Antibody recognition of a Campylobacter DUF4102 domain

One lysine stands out on the DUF4102 domain-containing protein of Campylobacter. It sits in a loop between an aspartate and another lysine, where both chains of a designed antibody Fv meet it. All the structures and binding outcomes described here come from computation, and none has been measured.

The target sequence is: MLTQKDIVNISPKDKKFLISDSDNLFVLVYPSGKKSFVFDCKDPKTRKLKRITLGQFPQISIKEARDKKMR

The starting design is: VH: QVQLVQSGAEVKETGESLNISCKVSGNSFTSSLVSWVRQMPGNGLEWMGRIYFGDSDTNYRPSFQGHVTISADKSTSTAYLQWRSLKASDTAMYYCARYSVGDDDDDDDDDDDMIWGQGTMVTVSS VL: EIVMTQSPLTLPVTPGAPASISCRSSQSYIGGLKLLSVDWYLQKPGQSPQLLIYLVTERASGVPDRFSGSGSGTDFTLKISRVEAEDVGVYYCMQVLRPYDFGQGTRLEIK

A model of the two together, with the target as the first chain:
Amino acid sequence: MLTQKDIVNISPKDKKFLISDSDNLFVLVYPSGKKSFVFDCKDPKTRKLKRITLGQFPQISIKEARDKKMR
Amino acid sequence: QVQLVQSGAEVKETGESLNISCKVSGNSFTSSLVSWVRQMPGNGLEWMGRIYFGDSDTNYRPSFQGHVTISADKSTSTAYLQWRSLKASDTAMYYCARYSVGDDDDDDDDDDDMIWGQGTMVTVSS
Amino acid sequence: EIVMTQSPLTLPVTPGAPASISCRSSQSYIGGLKLLSVDWYLQKPGQSPQLLIYLVTERASGVPDRFSGSGSGTDFTLKISRVEAEDVGVYYCMQVLRPYDFGQGTRLEIK
């Protein structure tokens, strides 16, 4: 599981990439250095995966992101 | 809409120099990260290297370092792939591909897709 | 460099049947963190490659929903729920964690 220090220390790359925290919760890292929390879930209507943005680091913490995904 | 237009096909002999081009049109030039990709006849795709137009920083696959030079001309929004001395094994299709690393990544559904040029066929006879 | 290994290399499919293409990366951890970034491209005959899937699961604009991507760790999969004639071509996975590294390609053919 990720810590706040892990997220602060992630360096950007040429293209966007994901870092896994827990079941379907990720940090999306942009080339600019921007970091967002995203959650993969199944749309009950279409039965297909969709990716929901929970908020931007550090405006929300990894703990807050985990709490939001439980909703 | 961003488009990449590459220079025309080339027929060369071993030992000759060559410079092929990839013009990036459309959005901001300085946010473009342009890669060159080789496809030898009957083979798959092979990333060669890339240049960031913002600061001209380059990065090469080690097997191509020293054999090719990647550069850009900011005034014409054009990337280049250059050989000082061609080998017969340089016979291939060459693609350029562009990715935006722009500061405004906050757009909902911002499409950061890699956009490809049409390819430049290079034939090198011995 | 990250080695991307695709399976199968040639995939003959009856029209209307499902298809599945596997891609395995040699590395997914950097600094003890599990990184995920796999794209899928289709190169139709005589054309430039075009993006199908990015960030493991996201369909590019205009890509039909019969295409889906999945994966975790080092194992990634592209699925086509019902193959159509226009799907013929070579499929490449690509890892973007270092400079880009392509798989060797999977040629999809109609039987």

Binder residues are marked HC (heavy chain) or LC (light chain), and unmarked residues are the target's. Numbering runs sequentially along each chain.

That central lysine, Lys15, pairs with LC Asp39, while its neighbours Asp14 and Lys16 pair with HC Arg50 and HC Asp112. CDR-L1 lies along the strand from Phe17 to Ser20, and CDR-L2 reaches another strand at Leu49 and Arg51.

The first trial puts tryptophan in place of LC Leu35, tyrosine in place of LC Leu55, aspartate in place of LC Glu58 and glutamate in place of LC Tyr100. Predicted affinity falls sharply. Both leucines originally rest against Phe17, LC Glu58 pairs with Arg51, and LC Tyr100 lies against Lys15. The variant has no reliable modelled arrangement, so crowding around Phe17 is only a possible cause.

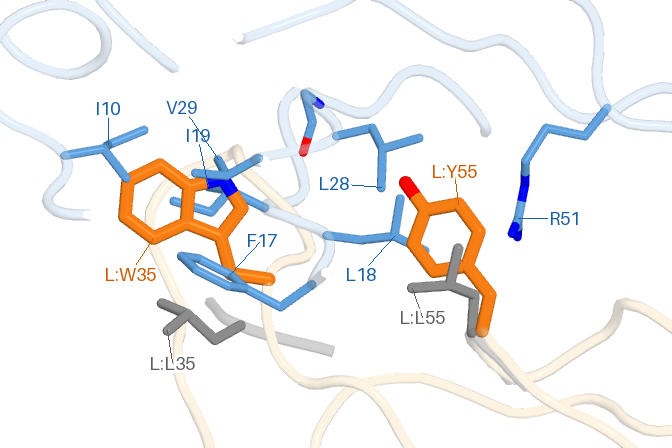
Tyrosine in place of LC Leu55 and tryptophan in place of LC Leu35, overlaid on the earlier pose near Phe17, Ile19 and Leu28, with old side chains gray, new ones orange and target residues blue. The close-ups each come from a single predicted structure, whose polar contacts are dashed; the discussion ignores those that don't recur across predictions.

With leucine in place of HC Asp105, serine in place of HC Asp112, and valine in place of both LC Ile30 and LC Leu33, the design is a much poorer predicted binder. Its contacts are uncertain, but serine cannot keep the salt bridge to Lys16, and valine may be too short to cover Asp6, Ile10 and Ile19 as LC Leu33 does.

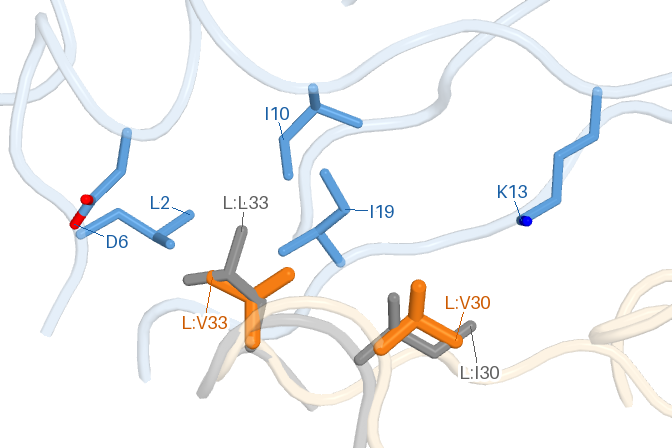
Valine in place of LC Leu33 and LC Ile30, near Asp6, Ile10, Lys13 and Ile19.

The third trial combines phenylalanine in place of both HC Arg50 and LC Leu36, isoleucine in place of HC Val101 and proline in place of LC Val96. It is predicted to be very harmful. The original residues meet Asp14, Phe26, Pro31 and Lys15, respectively. No trustworthy complex emerges, though losing the charge opposite Asp14 and constraining CDR-L3 with proline are both plausible costs.

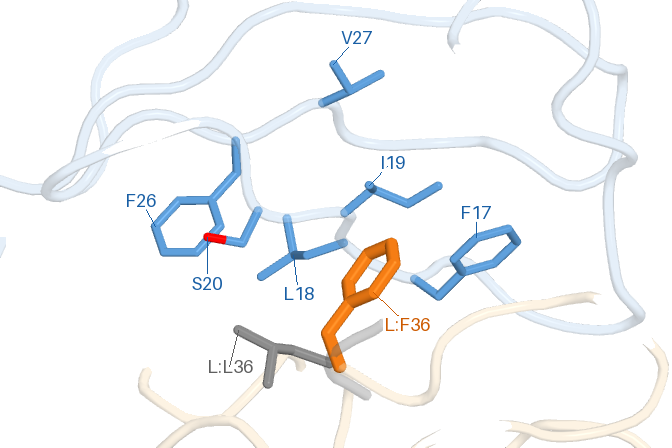
Phenylalanine in place of LC Leu36, overlaid on the earlier pose beside Leu18, Ser20 and Phe26.

Tryptophan in place of HC Tyr99, glutamine in place of LC Ser37 and phenylalanine in place of LC Asp39 make predicted affinity fall steeply. The tyrosine and serine hydrogen-bond to the backbone of Lys16, close to the Lys15 salt bridge. Larger side chains may not fit this polar cluster, although their positions cannot be established.

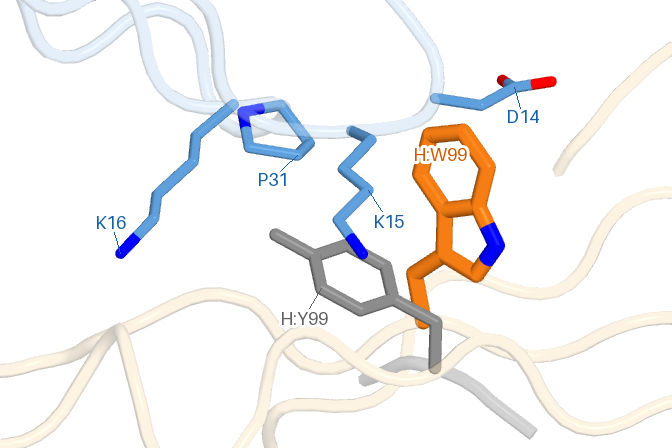
Tryptophan in place of HC Tyr99, beside Asp14, Lys15, Lys16 and Pro31.

Next come tyrosine in place of HC Arg50 and leucine in place of HC Tyr99, giving a far poorer predicted binder. The complex is poorly defined. On chemistry alone, tyrosine offers Asp14 no positive charge, and a leucine side chain cannot hydrogen-bond to the Lys16 backbone.

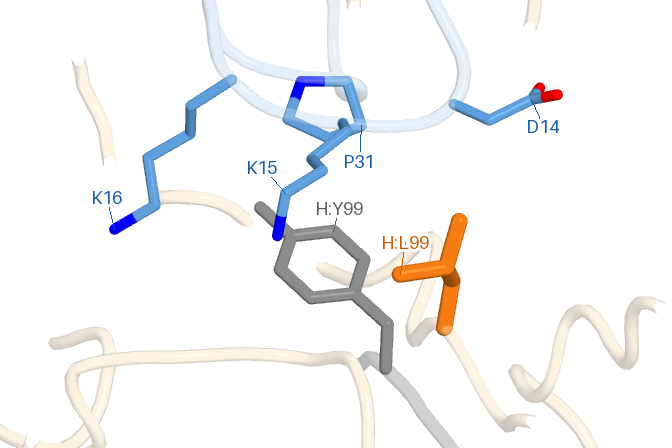
Leucine in place of HC Tyr99, near Asp14, Lys15 and Lys16.

The sixth trial, lysine in place of LC Asp39 with arginine in place of LC Glu58, is predicted to be strongly harmful. The original acids form salt bridges with Lys15 and Arg51. Reversing their charges probably turns attraction into repulsion, though there is no dependable structure to show it.

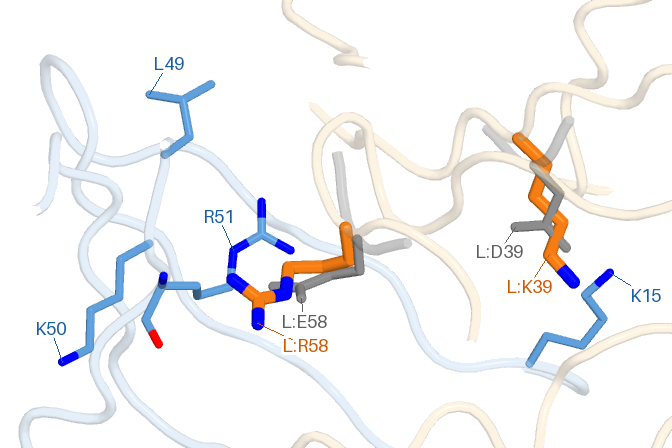
Arginine in place of LC Glu58 and lysine in place of LC Asp39, with Arg51 and Lys15.

With isoleucine in place of HC Leu33 and histidine in place of LC Asp39, predicted affinity falls a long way. The leucine touches Asp14, and its replacement is chemically similar. Removing the acid opposite Lys15 seems the likelier cost, but the substitutions are not separated and the new contacts are unknown.

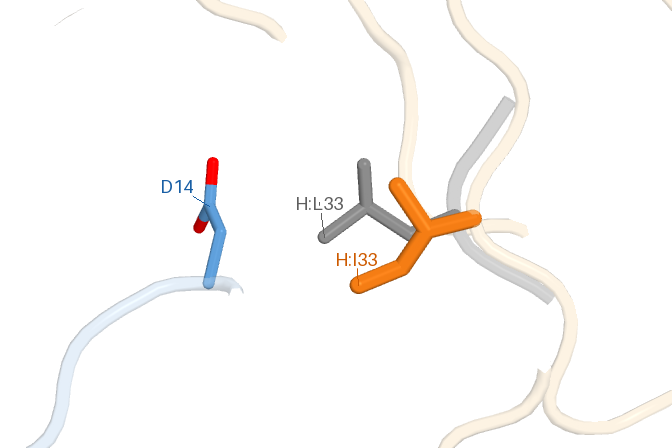
Isoleucine in place of HC Leu33, superimposed on the earlier pose next to Asp14.

The eighth trial has asparagine in place of HC Tyr99, arginine in place of HC Val101, threonine in place of HC Asp112 and valine in place of LC Ser37. It yields a much poorer predicted binder, with no settled placement on the target. Lys16 stands to lose its salt bridge and the hydrogen bonds to its backbone, while the position facing Pro31 adds positive charge near a lysine-rich surface.

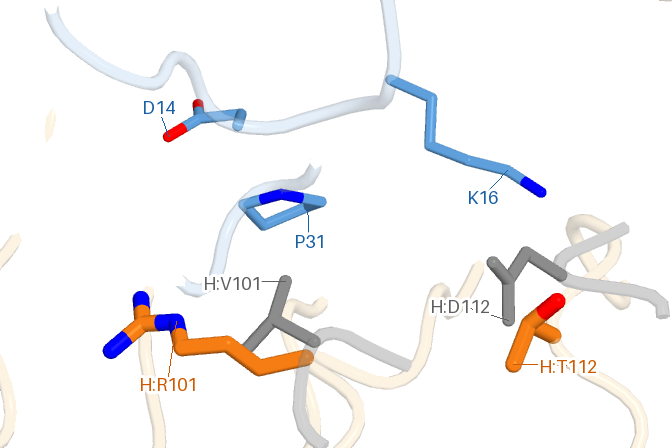
Threonine in place of HC Asp112 and arginine in place of HC Val101, overlaid on the earlier pose near Lys16 and Pro31.

Asparagine in place of HC Tyr99, tyrosine in place of LC Lys34 and aspartate in place of LC Leu36 are together predicted to be harmful. CDR-L1 keeps its backbone hydrogen bonds to Leu18 and Ser20, and the aspartate adds a bond to Ser20, but packing against Ser20 and Phe26 disappears. The asparagine bonds to the Asp14 backbone instead of that of Lys16 and leaves Lys15, while LC Leu97 loses its bond to Lys13. The new polar contacts apparently do not repay the lost packing.

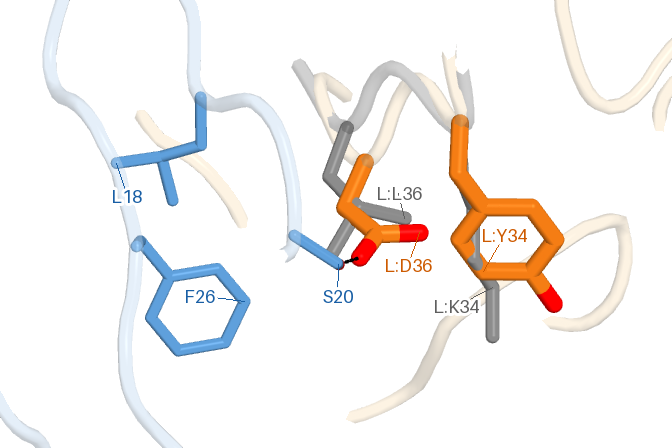
Aspartate in place of LC Leu36 and tyrosine in place of LC Lys34, along Leu18, Ser20 and Phe26.

The tenth trial puts phenylalanine in place of both LC Leu35 and LC Leu55, and predicted affinity falls markedly. The leucines share Phe17, with the former also touching Ile19 and the latter Lys16 and Leu28. The variant cannot be placed reliably, but since both positions stay hydrophobic, size or shape is the likely problem.

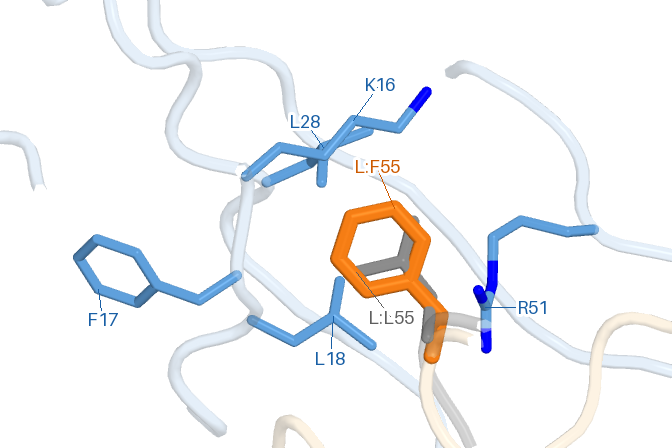
Phenylalanine in place of LC Leu55, among Lys16, Phe17, Leu28 and Arg51.

Phenylalanine in place of HC Leu33, threonine in place of HC Asp106, leucine in place of HC Asp112 and alanine in place of LC Leu55 are predicted to be very harmful as a set. No clear binding geometry results. Alanine may leave a gap beside Phe17 and Leu28, and CDR-H3 gives up acids near Lys16 and Lys34. The starting design remains the best design so far.

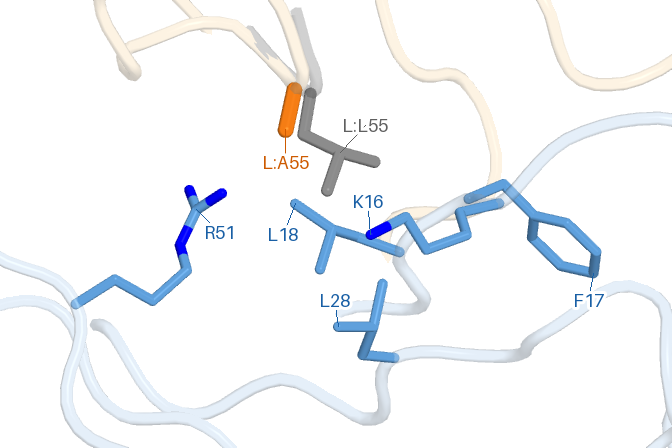
Alanine in place of LC Leu55, superimposed on the earlier pose near Phe17 and Leu28.

The twelfth trial brings glutamine in place of LC Lys34, phenylalanine in place of LC Thr57 and threonine in place of LC Pro99. Predicted affinity rises. Where LC Thr57 touches Leu49 and hydrogen-bonds to Arg51, the new ring spreads across Asp40, Leu49, Lys50 and Arg51. Long charged side chains have hydrocarbon stems, which may explain why a ring suits this patch. The glutamine keeps the backbone bond to Ser20, and LC Thr99 makes no lasting contact.

Broader packing plausibly contributes, though it is not tested alone. The gain comes even as LC Leu97 loses its bond to Lys13, LC Tyr100 leaves Lys15 and LC Arg59 approaches the like-charged Lys48. All three substitutions are carried forward.

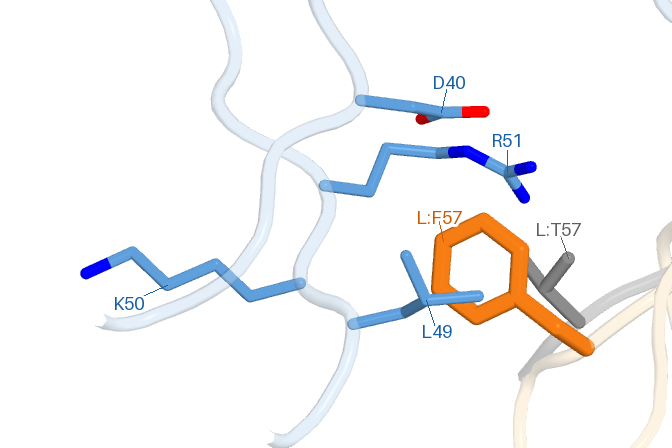
Phenylalanine in place of LC Thr57, with Asp40, Leu49, Lys50 and Arg51.

On this background, phenylalanine in place of LC Leu33 and isoleucine in place of LC Tyr100 give a poorer predicted binder. The phenylalanine reaches Leu2 but gives up Ile10. The tyrosine, which now lies against Asp14 and hydrogen-bonds to it, yields to a residue with no stable contact. LC Tyr41 also loses its bond to Lys15, and LC Leu55 parts from Leu28, so the cost may be spread across the interface.

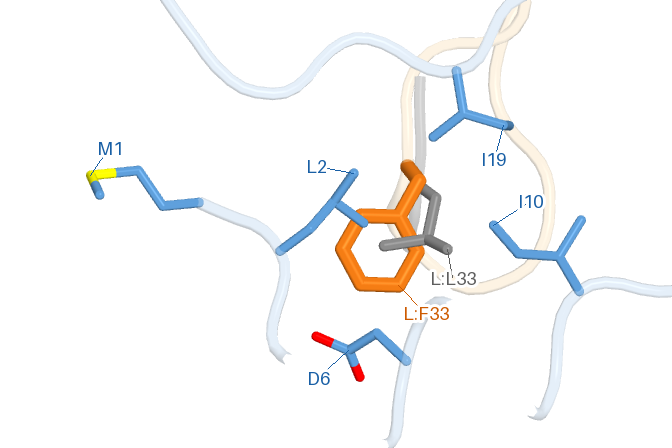
Phenylalanine in place of LC Leu33, among Leu2, Asp6, Ile10 and Ile19.

The fourteenth trial uses glycine in place of both HC Tyr99 and LC Leu36, leucine in place of LC Ser37 and threonine in place of LC Asp39. Predicted affinity falls sharply, and the arrangement becomes uncertain. The glycines remove side chains covering Asp14, Lys15, Leu18 and Phe26, threonine cannot form the Lys15 salt bridge, and leucine may crowd Phe17.

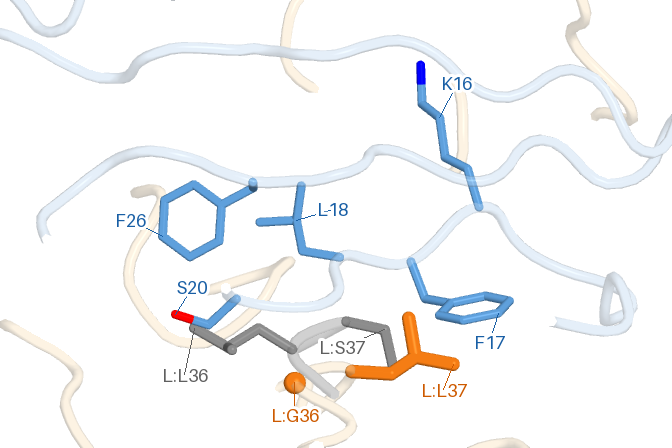
Leucine in place of LC Ser37 and glycine in place of LC Leu36, near Phe17, Leu18 and Phe26.

Tyrosine in place of LC Ser37 with tryptophan in place of LC Met94 makes a far poorer predicted binder. The serine sits against Phe17 and the methionine only grazes Lys15. There may be no room for large rings here, but no reliable complex is available to confirm that.

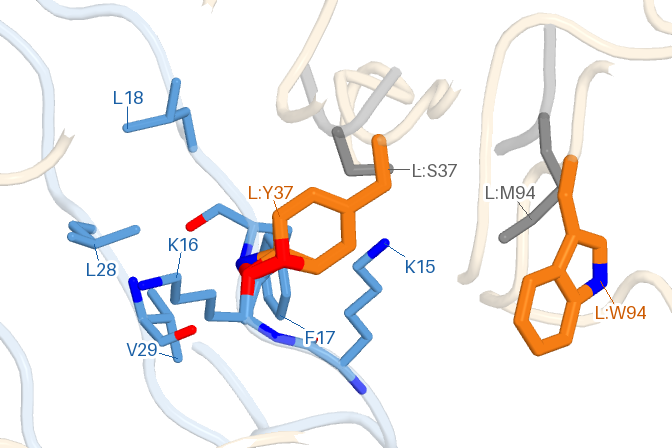
Tyrosine in place of LC Ser37 and tryptophan in place of LC Met94, near Lys15, Lys16 and Phe17.

The sixteenth trial, histidine in place of HC Tyr99 with asparagine in place of LC Gly31, is predicted to be helpful. Histidine stays against Lys15 and hydrogen-bonds to the backbone of Asp14 rather than that of Lys16. The asparagine just brushes Asn9, and LC Tyr41 loses its bond to Lys15. A compact polar ring may suit the loop, but the contacts do not clearly explain the gain. Both substitutions join the best design so far.

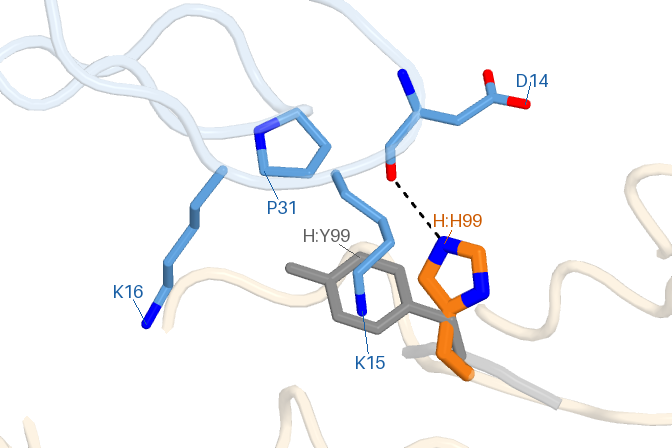
Histidine in place of HC Tyr99, beside Asp14, Lys15 and Lys16.

Isoleucine in place of HC Leu33, glutamate in place of HC Met114, histidine in place of LC Leu36 and leucine in place of LC Arg59 produce a better predicted binder. The methionine hardly reaches Lys15, whereas glutamate forms a salt bridge with it. Isoleucine still touches Asp14, histidine preserves the contacts with Leu18 and Phe26, and the new leucine has no steady partner.

Elsewhere, LC Tyr41 regains Lys15, LC Gln34 settles against Ser20 and LC Leu55 reaches Leu18, while LC Ser37 loses a bond to the Lys16 backbone. The added salt bridge is an attractive explanation, although no variant isolates it. All four substitutions are kept.

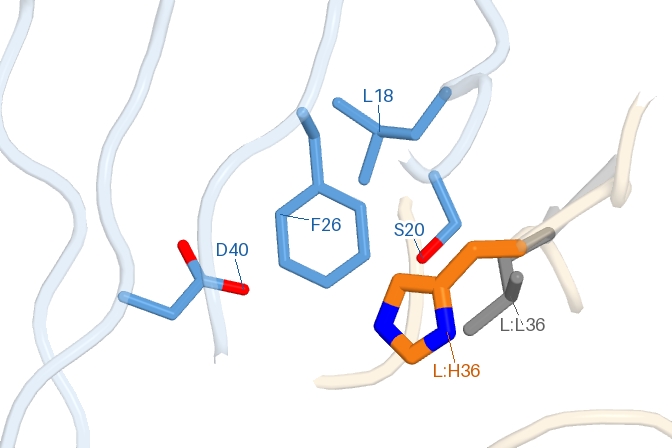
Histidine in place of LC Leu36, with Leu18, Ser20, Phe26 and Asp40.

The eighteenth trial puts leucine back in place of HC Ile33 and glycine in place of HC Arg50. Predicted affinity falls steeply, and neither is kept. Leucine touches Asp14 just as isoleucine does, but glycine abandons the arginine's salt bridge and packing there. LC Tyr100 trades its Asp14 hydrogen bond for contact with Lys15, LC Val96 leaves Lys15 and LC Ile30 leaves Phe17, although LC Leu97 regains Lys13. The missing arginine is the more probable cause.

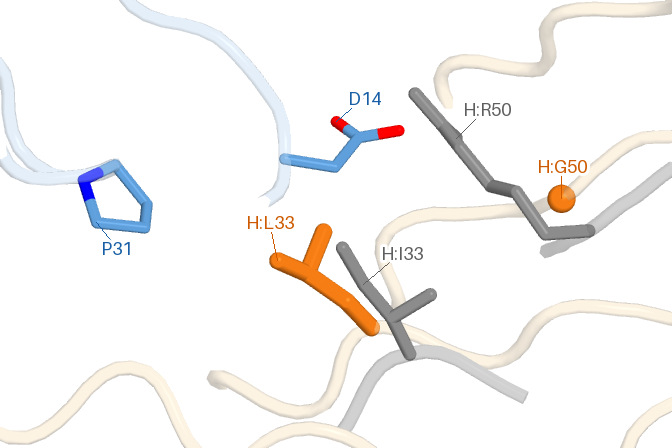
Leucine in place of HC Ile33 and glycine in place of HC Arg50, near Asp14 and Pro31.

The best design overall is that of the seventeenth trial, a far better predicted binder than the start. It carries HC Ile33, HC His99, HC Glu114, LC Asn31, LC Gln34, LC His36, LC Phe57, LC Leu59 and LC Thr99.

Its sequence is: VH: QVQLVQSGAEVKETGESLNISCKVSGNSFTSSIVSWVRQMPGNGLEWMGRIYFGDSDTNYRPSFQGHVTISADKSTSTAYLQWRSLKASDTAMYYCARHSVGDDDDDDDDDDDEIWGQGTMVTVSS VL: EIVMTQSPLTLPVTPGAPASISCRSSQSYINGLQLHSVDWYLQKPGQSPQLLIYLVFELASGVPDRFSGSGSGTDFTLKISRVEAEDVGVYYCMQVLRTYDFGQGTRLEIK

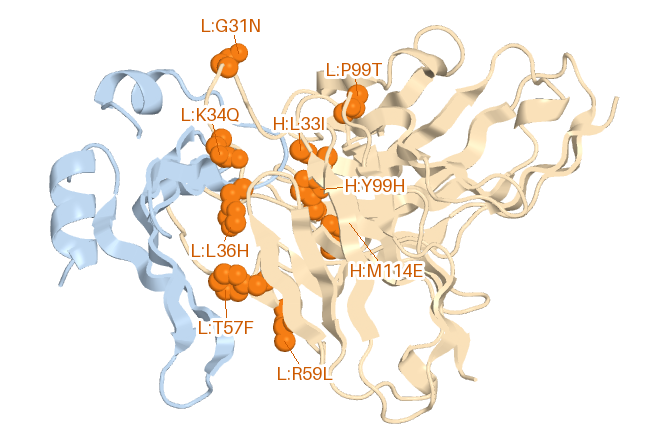
The whole final complex, with the target pale blue, the binder pale orange and side chains that differ from the start as orange spheres.

The predictions favor a binder that answers the target's charged loop with opposite charges. Lys15 takes the acids LC Asp39 and HC Glu114, with the polar ring of HC His99 alongside, while Asp14 takes HC Arg50 and a hydrogen bond from LC Tyr100. Further acids, HC Asp111, HC Asp107 and LC Glu58, meet Lys16, Lys34 and Arg51, respectively.

Beyond the loop, the predictions favor closely fitted packing. That means keeping LC Leu33 against Ile10 and Ile19, and LC Leu35, LC Leu55 and the small LC Ser37 around Phe17. CDR-L1 pairs its backbone with Leu18 and Ser20, leucine or histidine at LC position 36 covers Phe26, and the ring of LC Phe57 spans Leu49 to Arg51.

They disfavor removing or reversing the charges opposite Asp14 and Lys15, adding bulk around Phe17, and cutting packing residues down to glycine or alanine. Because every trial changes several residues, these preferences are inferred from combinations and remain untested one position at a time.